Binding the subunit E region of formylmethanofuran dehydrogenase

How can a small helical protein grip a surface where greasy and charged side chains lie side by side? This site on the formylmethanofuran dehydrogenase subunit E region from Synergistota sets leucine, valine and proline among acidic and basic groups. Covering hydrocarbon is generally favorable, but taking a charge away from water is costly unless it finds a partner.

Target sequence: MNYGRFASYEDFLKELEQFHGKMAPGGVLGLQMVNLAWELLPPGIEMDVICETRKCLTDAIQLLTPCTVGNHWLKVVDTGRFAAVFYDKRTGKGVRISLSTEKLKNFPVIHDWFFKLTPKKDQSLEAILGEICRAGYDILDHRPVQVDPQVFKPRDKTPPVVCPICGEAYPPAHGDRCRGCQGVTDGTFR

Starting binder, 64 residues: MTTEEEDRREADAYIPHLKRQLAKYKSGESTKKQAMRIFEFAIAWSDYPYARRRYEELYREVKQ

Backbone model:
Amino acid sequence: MNYGRFASYEDFLKELEQFHGKMAPGGVLGLQMVNLAWELLPPGIEMDVICETRKCLTDAIQLLTPCTVGNHWLKVVDTGRFAAVFYDKRTGKGVRISLSTEKLKNFPVIHDWFFKLTPKKDQSLEAILGEICRAGYDILDHRPVQVDPQVFKPRDKTPPVVCPICGEAYPPAHGDRCRGCQGVTDGTFR
Amino acid sequence: MTTEEEDRREADAYIPHLKRQLAKYKSGESTKKQAMRIFEFAIAWSDYPYARRRYEELYREVKQ
Repeated sequence: MNYGRFASYEDFLKELEQFHGKMAPGGVLGLQMVNLAWELLPPGIEMDVICETRKCLTDAIQLLTPCTVGNHWLKVVDTGRFAAVFYDKRTGKGVRISLSTEKLKNFPVIHDWFFKLTPKKDQSLEAILGEICRAGYDILDHRPVQVDPQVFKPRDKTPPVVCPICGEAYPPAHGDRCRGCQGVTDGTFR
Repeated sequence: MTTEEEDRREADAYIPHLKRQLAKYKSGESTKKQAMRIFEFAIAWSDYPYARRRYEELYREVKQ
């Protein structure tokens, strides 16, 4: 098992808890998913990631790999599926890895935790983490994928401009005014 | 770069990794299931005929 920049599972687990704000077994699922991607893909690729959920899987990816939301090597496309695409940023060739609901039937502690079938007071974090570690890749599906070239094309480096409505800086690719003034935040804050 | 050059570049990047995985299997460090997963993925993943043939040649040593 490769723990990325961490010396051990325990060091990763400690940092995951601190980074996430509480212990999150989905981050340990993320450890398994990242390791499967490293096992399957050629080791010399410049790997980018598309994460399909906003949950702790993104935290695991950012802790274990150089990919972050901020550097754009990690993108979130929120389908809500517990899955991620790991791909060569030069070609778009990669692997999609997902949590398998079929395979979870063989791992009742993980299954019941993931589907919230047991009251939290009756759940053992130690048992959940222990079963995730024992399951390894046996709860995962994987398949080859091709990422759309638009996703991995070099970024537009156009400097920001000033929005004529609010006076704030924004990327000119977004239009003749910032997306805030286009109303994108109206459903979230005013 | 030609398609043949792209094929050769893929093979050069991936073959050393696959050989290490084959060596782990032959030494008993990994199981047949673990080795088959990596090789079957590599074969399905490749669009290039030379690279795929090289992966298949190595995979035969797992399937023996």

All structures and binding effects here are model predictions, not experimental findings. Each mutant is built on the best binder so far, the working design, and compared with it. Replacements are always in the binder, and the residues they touch are the target's.

Lys33Arg alters a salt bridge partner of Asp138, and Phe41Tyr a ring resting on Leu40, Leu41, Val95 and Pro144. Does binding go up, down or stay flat?

Prediction: Sharply down, with no reliable placement on the target. Arginine keeps the charge, so the likelier problem is tyrosine's hydroxyl in a greasy patch.

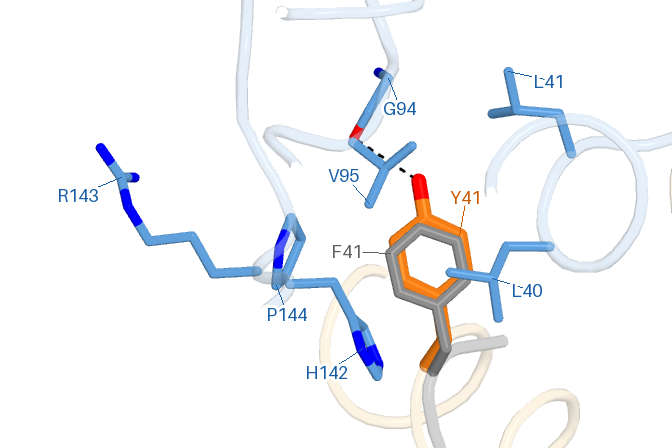
Phe41Tyr near target Leu40, Val95 and Pro144, with the old side chain gray, the new one orange and the target blue. In every panel, a dashed line is a polar contact in that particular model; the text follows the consensus of the predictions, so the two can differ.

Ala13 grazes Pro42 and Pro43, Arg37 pairs with Glu39 and lies against Tyr137 and His142, and Phe41 covers the greasy patch. Is Ala13Gly with Arg37Phe and Phe41Tyr a gain, loss or wash?

Prediction: A large loss, leaving no credible complex. Phenylalanine cannot form the salt bridge, glycine may loosen the first helix, and the hydroxyl is again suspect.

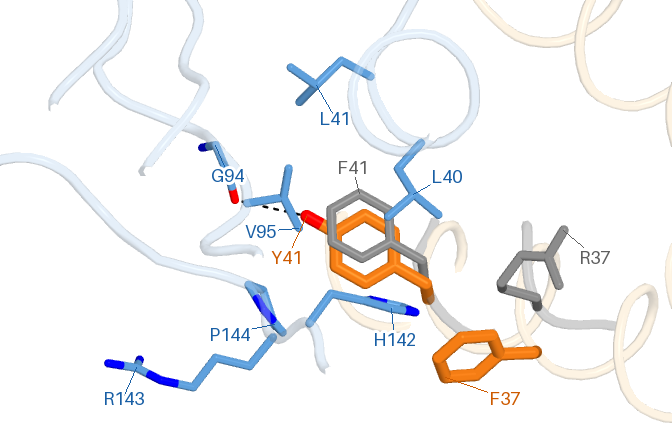
Phe41Tyr and Arg37Phe, with target Leu40, Val95 and His142.

Ile38 leans on Glu39, and loop residue Asp47 brushes Lys93. What is expected of Ile38Arg with Asp47Trp?

Prediction: Probably much diminished binding, with no settled arrangement. Arginine may be too bulky for its spot, and tryptophan removes a negative charge near the target's lysine.

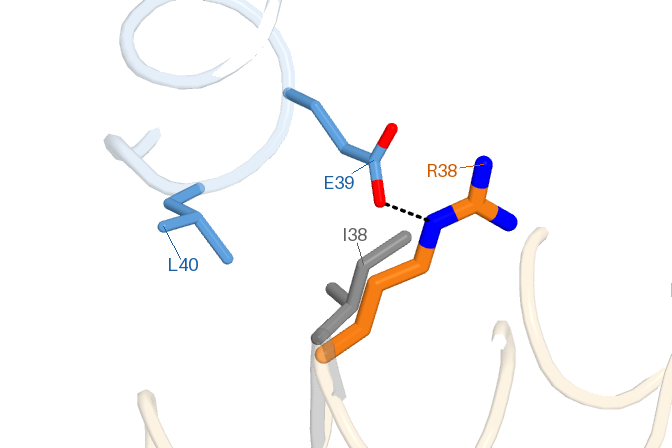
Ile38Arg beside target Glu39 and Leu40.

His17 hydrogen-bonds to the Glu39 backbone and touches Pro43, while Phe41 sits on Leu40 and its neighbors. What do His17Gly and Phe41Trp do to the complex?

Prediction: They weaken it greatly, and its geometry becomes uncertain. Glycine gives up the side-chain hydrogen bond, and tryptophan may overfill the patch.

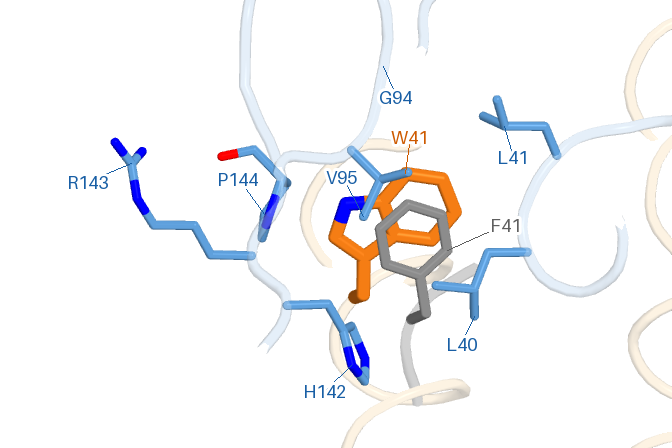
Phe41Trp among target Leu40, Leu41, Val95 and Pro144.

Ile38Thr, Phe41Met and Tyr48Asn change the contact with Glu39, the ring on the patch and a light touch on Lys93. Does this mutant bind better or worse?

Prediction: Far worse, without a dependable fit. Flexible methionine may be a poor substitute for a flat ring, though three replacements share the blame.

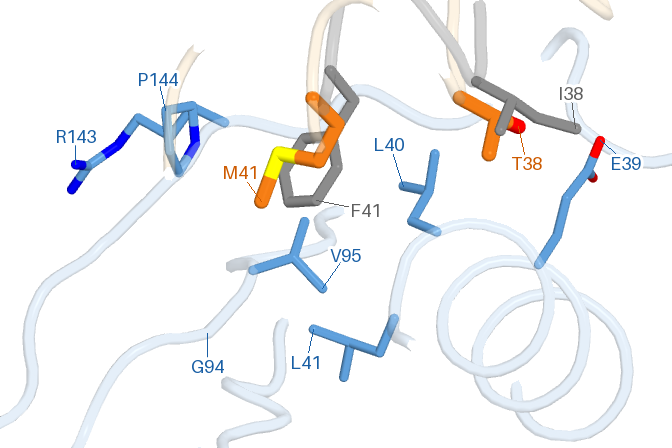
Phe41Met and Ile38Thr near target Glu39, Leu40 and Val95.

Tyr14 hydrogen-bonds to the Leu40 backbone and rests on Pro42, while Arg20 skims Pro43. Up, down or flat for Tyr14Trp with Arg20Ala?

Prediction: Up, and this becomes the working design. Trp14 loses the hydrogen bond but covers Leu41 and Pro42, while Ala20 makes no lasting contact. Binder His17 also reaches Leu41, and Phe41 reaches His142. Broader nonpolar coverage plausibly explains the gain.

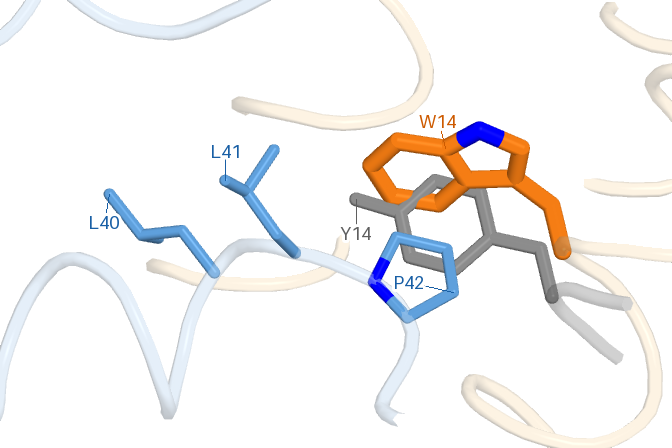
Tyr14Trp against target Leu40, Leu41 and Pro42.

Ile38 meets Glu39, Phe41 lies on Leu40, Val95, His142 and Pro144, and Tyr48 grazes Lys93. Gain, loss or wash for Ile38Leu, Phe41Arg and Tyr48Gly?

Prediction: A heavy loss, with no trustworthy placement. Putting a charge on the greasy patch is the likeliest cause.

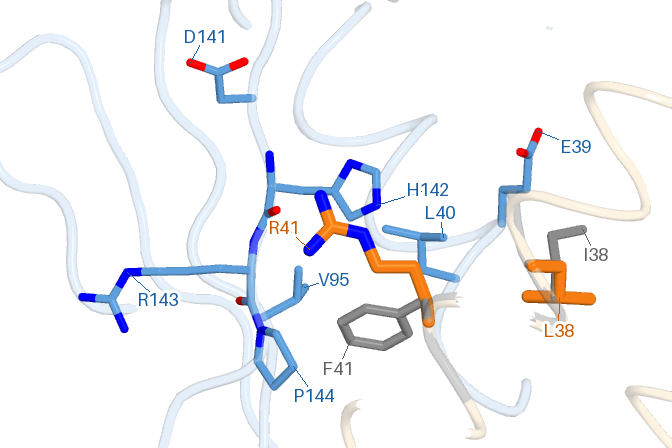
Phe41Arg and Ile38Leu, overlaid on the working design's pose, near target Glu39, Val95 and Pro144.

Ala44 brushes Pro144, while Trp45 contacts Leu41, Lys93 and Gly94 and makes a backbone hydrogen bond to Lys93. What outcome is expected from Ala44Leu with Trp45Pro?

Prediction: Probably diminished binding. Leu44 finds no steady partner, Pro45 rests on Pro144, and a salt bridge from binder Asp47 to Lys93 disappears. Proline may distort the second helix and shift the following loop.

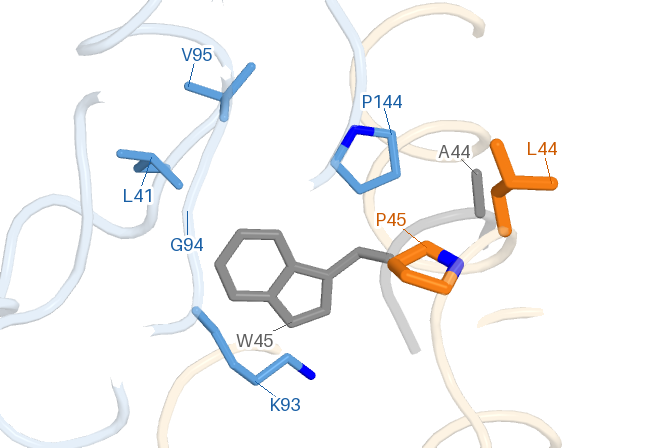
Trp45Pro and Ala44Leu near target Lys93, Gly94 and Pro144.

Neither Ala20 nor Gln21 consistently touches the target, and Trp45 still lies by Leu41, Lys93 and Gly94. How do Ala20Arg, Gln21His and Trp45Met affect the complex?

Prediction: They strengthen it, and all three carry forward. Arg20 rests on Pro43, His21 grazes Glu39, Met45 settles on Pro144, and binder Trp14 adds Leu40. Methionine, unlike proline, suits a helix, but no single replacement can claim the credit.

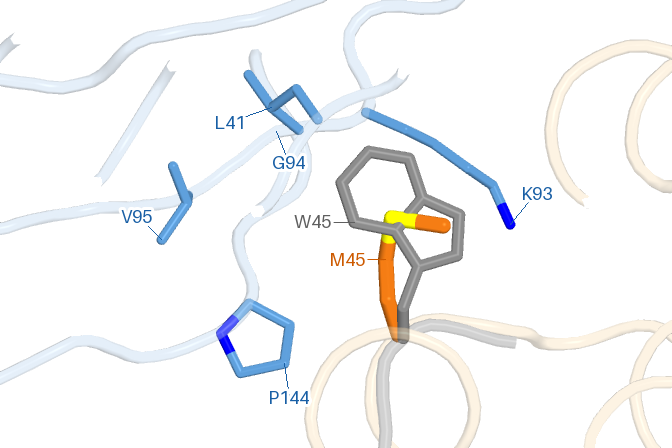
Trp45Met near target Leu41, Lys93 and Pro144.

Phe41 covers Leu40, Leu41, Val95 and Pro144, and Asp47 pairs with Lys93. Is binding better or worse with Phe41His and Asp47Asn?

Prediction: Worse. His41 keeps these contacts except Leu41, and Asn47 only brushes Lys93. The more polar ring and the missing charge could both contribute.

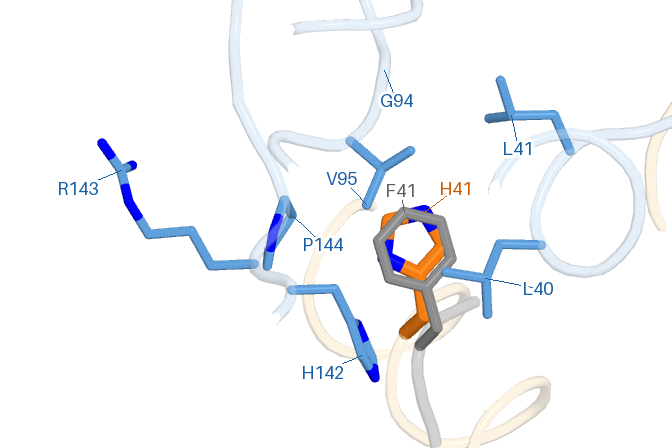
Phe41His among target Leu40, Leu41, Val95 and Pro144.

Arg20 rests on Pro43 and Ile38 on Glu39. Do Arg20Phe and Ile38Val send binding up, down or nowhere?

Prediction: Up, so both join the working design. Phe20 has no stable contact, Val38 still meets Glu39, and binder His21 gains a hydrogen bond to the Glu39 backbone. The smaller valine may let the helices sit closer to the target.

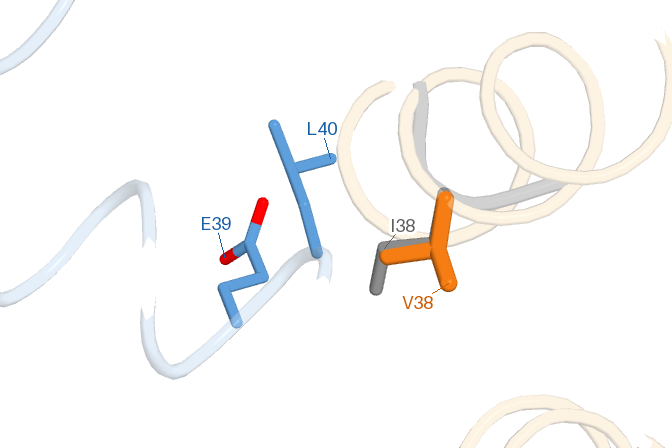
Ile38Val beside target Glu39 and Leu40.

Arg37 engages Glu39, Tyr137 and His142, Asp47 pairs with Lys93, and Tyr48 grazes that lysine. Gain, loss or wash for Arg37Asn, Asp47Asn and Tyr48Lys?

Prediction: A large loss. Asn37 hydrogen-bonds to His142, Asn47 only skims Lys93, and Lys48 finds no regular partner. The new hydrogen bond apparently cannot make up for the lost salt bridges.

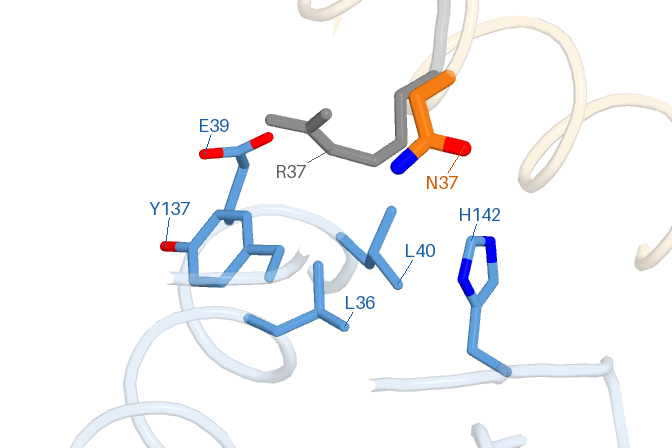
Arg37Asn near target Glu39, Tyr137 and His142.

Ala13 lightly touches Pro42, and Lys33 pairs with Asp138. What is expected of Ala13Leu with Lys33Arg?

Prediction: Probably unchanged binding, so neither is kept. Leu13 reaches Pro42, Gly44 and Ile45, and Arg33 preserves the salt bridge. The contacts do not explain why the added packing brings no benefit. Arginine's apparent harmlessness here points to Phe41Tyr as the trouble in the first mutant.

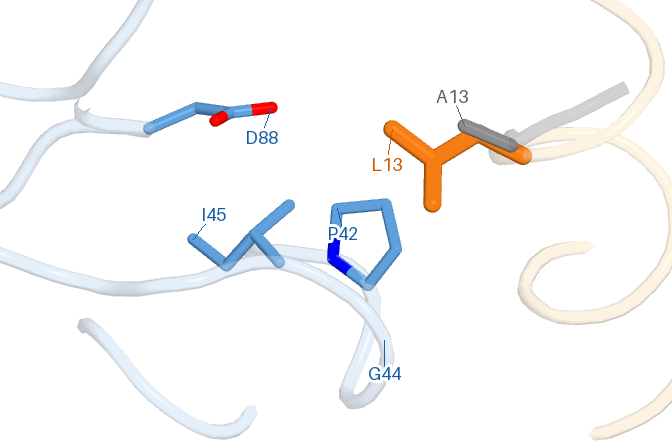
Ala13Leu near target Pro42, Gly44 and Ile45.

Trp14 spans Leu40 through Pro42, His17 rests on Leu41 through Pro43 and bonds to the Glu39 and Leu41 backbone, and Arg37 pairs with Glu39. What do Trp14Ile, His17Gln and Arg37Ala do to the complex?

Prediction: They weaken it severely, and no convincing arrangement emerges. Removing both rings and the charge probably loosens both helices' hold.

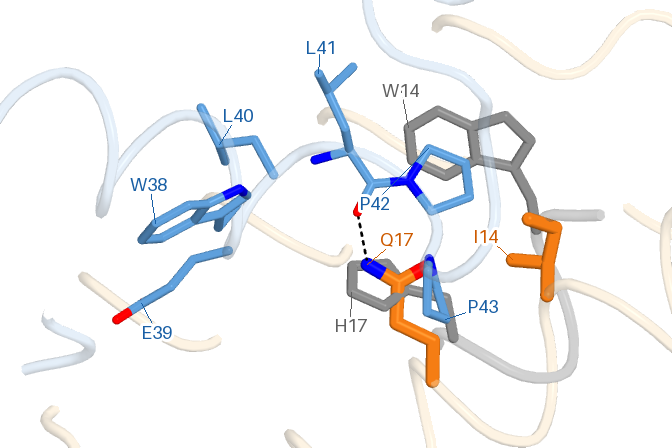
His17Gln and Trp14Ile along target Glu39 through Pro43.

Glu10 forms a salt bridge with Lys93, and Gln34 just reaches Glu39. Better or worse with Glu10Asp and Gln34Lys?

Prediction: Worse. Lys34 gains a salt bridge to Glu39, but the shorter Asp10 only brushes Lys93. Binder Asp47 also loses its bridge to Lys93, and His21 its hydrogen bond. These losses seem to outweigh the new pairing.

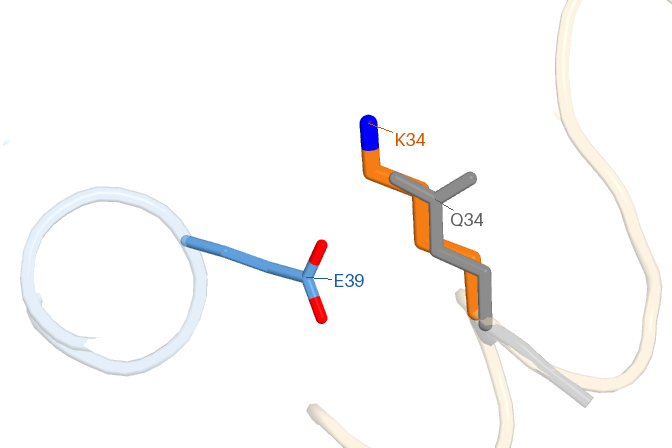
Gln34Lys beside target Glu39.

Arg37 holds Glu39, Tyr137 and His142, and Phe41 covers Leu40, Val95, His142 and Pro144. Up, down or flat for Arg37Leu with Phe41Ala?

Prediction: Steeply down. Leu37 meets Leu40 and His142 but cannot pair with Glu39, Ala41 scarcely reaches Leu40, and binder His21 loses its hydrogen bond. Leucine's packing seems unable to offset an exposed patch and a missing charge.

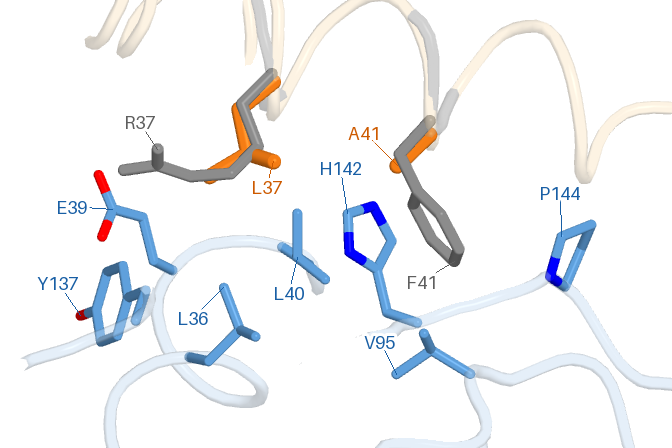
Arg37Leu and Phe41Ala near target Glu39, Leu40 and His142.

Gln34 grazes Glu39, and Phe41 occupies the greasy patch. Are Gln34His and Phe41Ile a gain, loss or wash?

Prediction: A loss. His34 hydrogen-bonds to Glu39 and touches Tyr137, while Ile41 contacts Leu40, Val95, Arg143 and Pro144. Binder Arg37 switches from Glu39 to Asp138, and Val38 leaves Glu39. Histidine may displace the arginine, or branched isoleucine may fit less well than a ring.

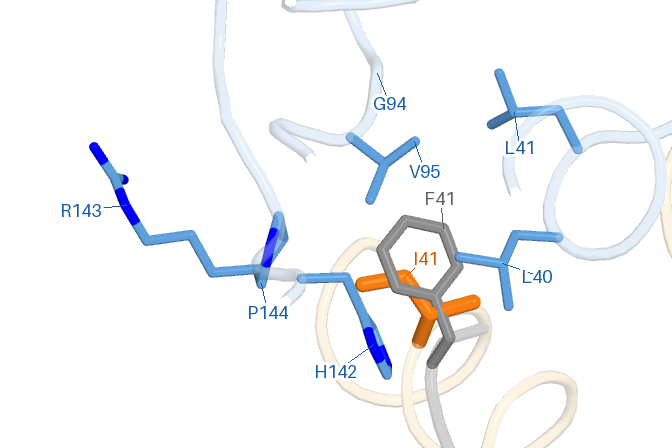
Phe41Ile among target Leu40, Val95, Arg143 and Pro144.

The best design overall is the mutant that introduces Arg20Phe and Ile38Val. It also carries Tyr14Trp, Gln21His and Trp45Met, and is predicted to bind far better than the start, with a confidently modelled interface.

Final sequence: MTTEEEDRREADAWIPHLKFHLAKYKSGESTKKQAMRVFEFAIAMSDYPYARRRYEELYREVKQ

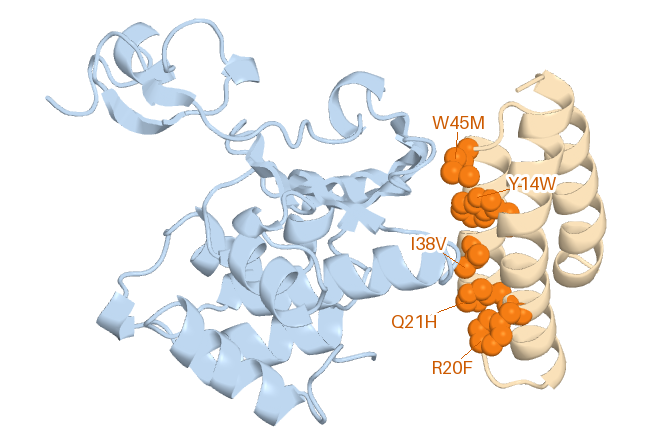
The whole final complex, with the target pale blue, the binder pale orange and side chains differing from the start as orange spheres.

What does this target want from a binder? The predictions favor Phe41 on the target's Leu40, Val95 and Pro144, with Met45 beside it. On the first helix, they favor broad Trp14 over the target's Leu40 through Pro42, and histidines at 17 and 21 bonding to exposed target backbone. Compact, nonpolar Val38 suits the spot against the target's Glu39, while position 20 needs no steady contact.

Around this core they favor matched charges: binder Arg37 with Glu39, a positive residue at 33 with Asp138, and binder Glu10 and Asp47 with Lys93. Binder Arg9 remains near target Arg90, a possible repulsion that goes untested.

The predictions argue against replacing binder Phe41 or Arg37, putting proline in the second helix, and trading established salt bridges for new contacts. Every mutant combines replacements, so each individual preference remains an inference.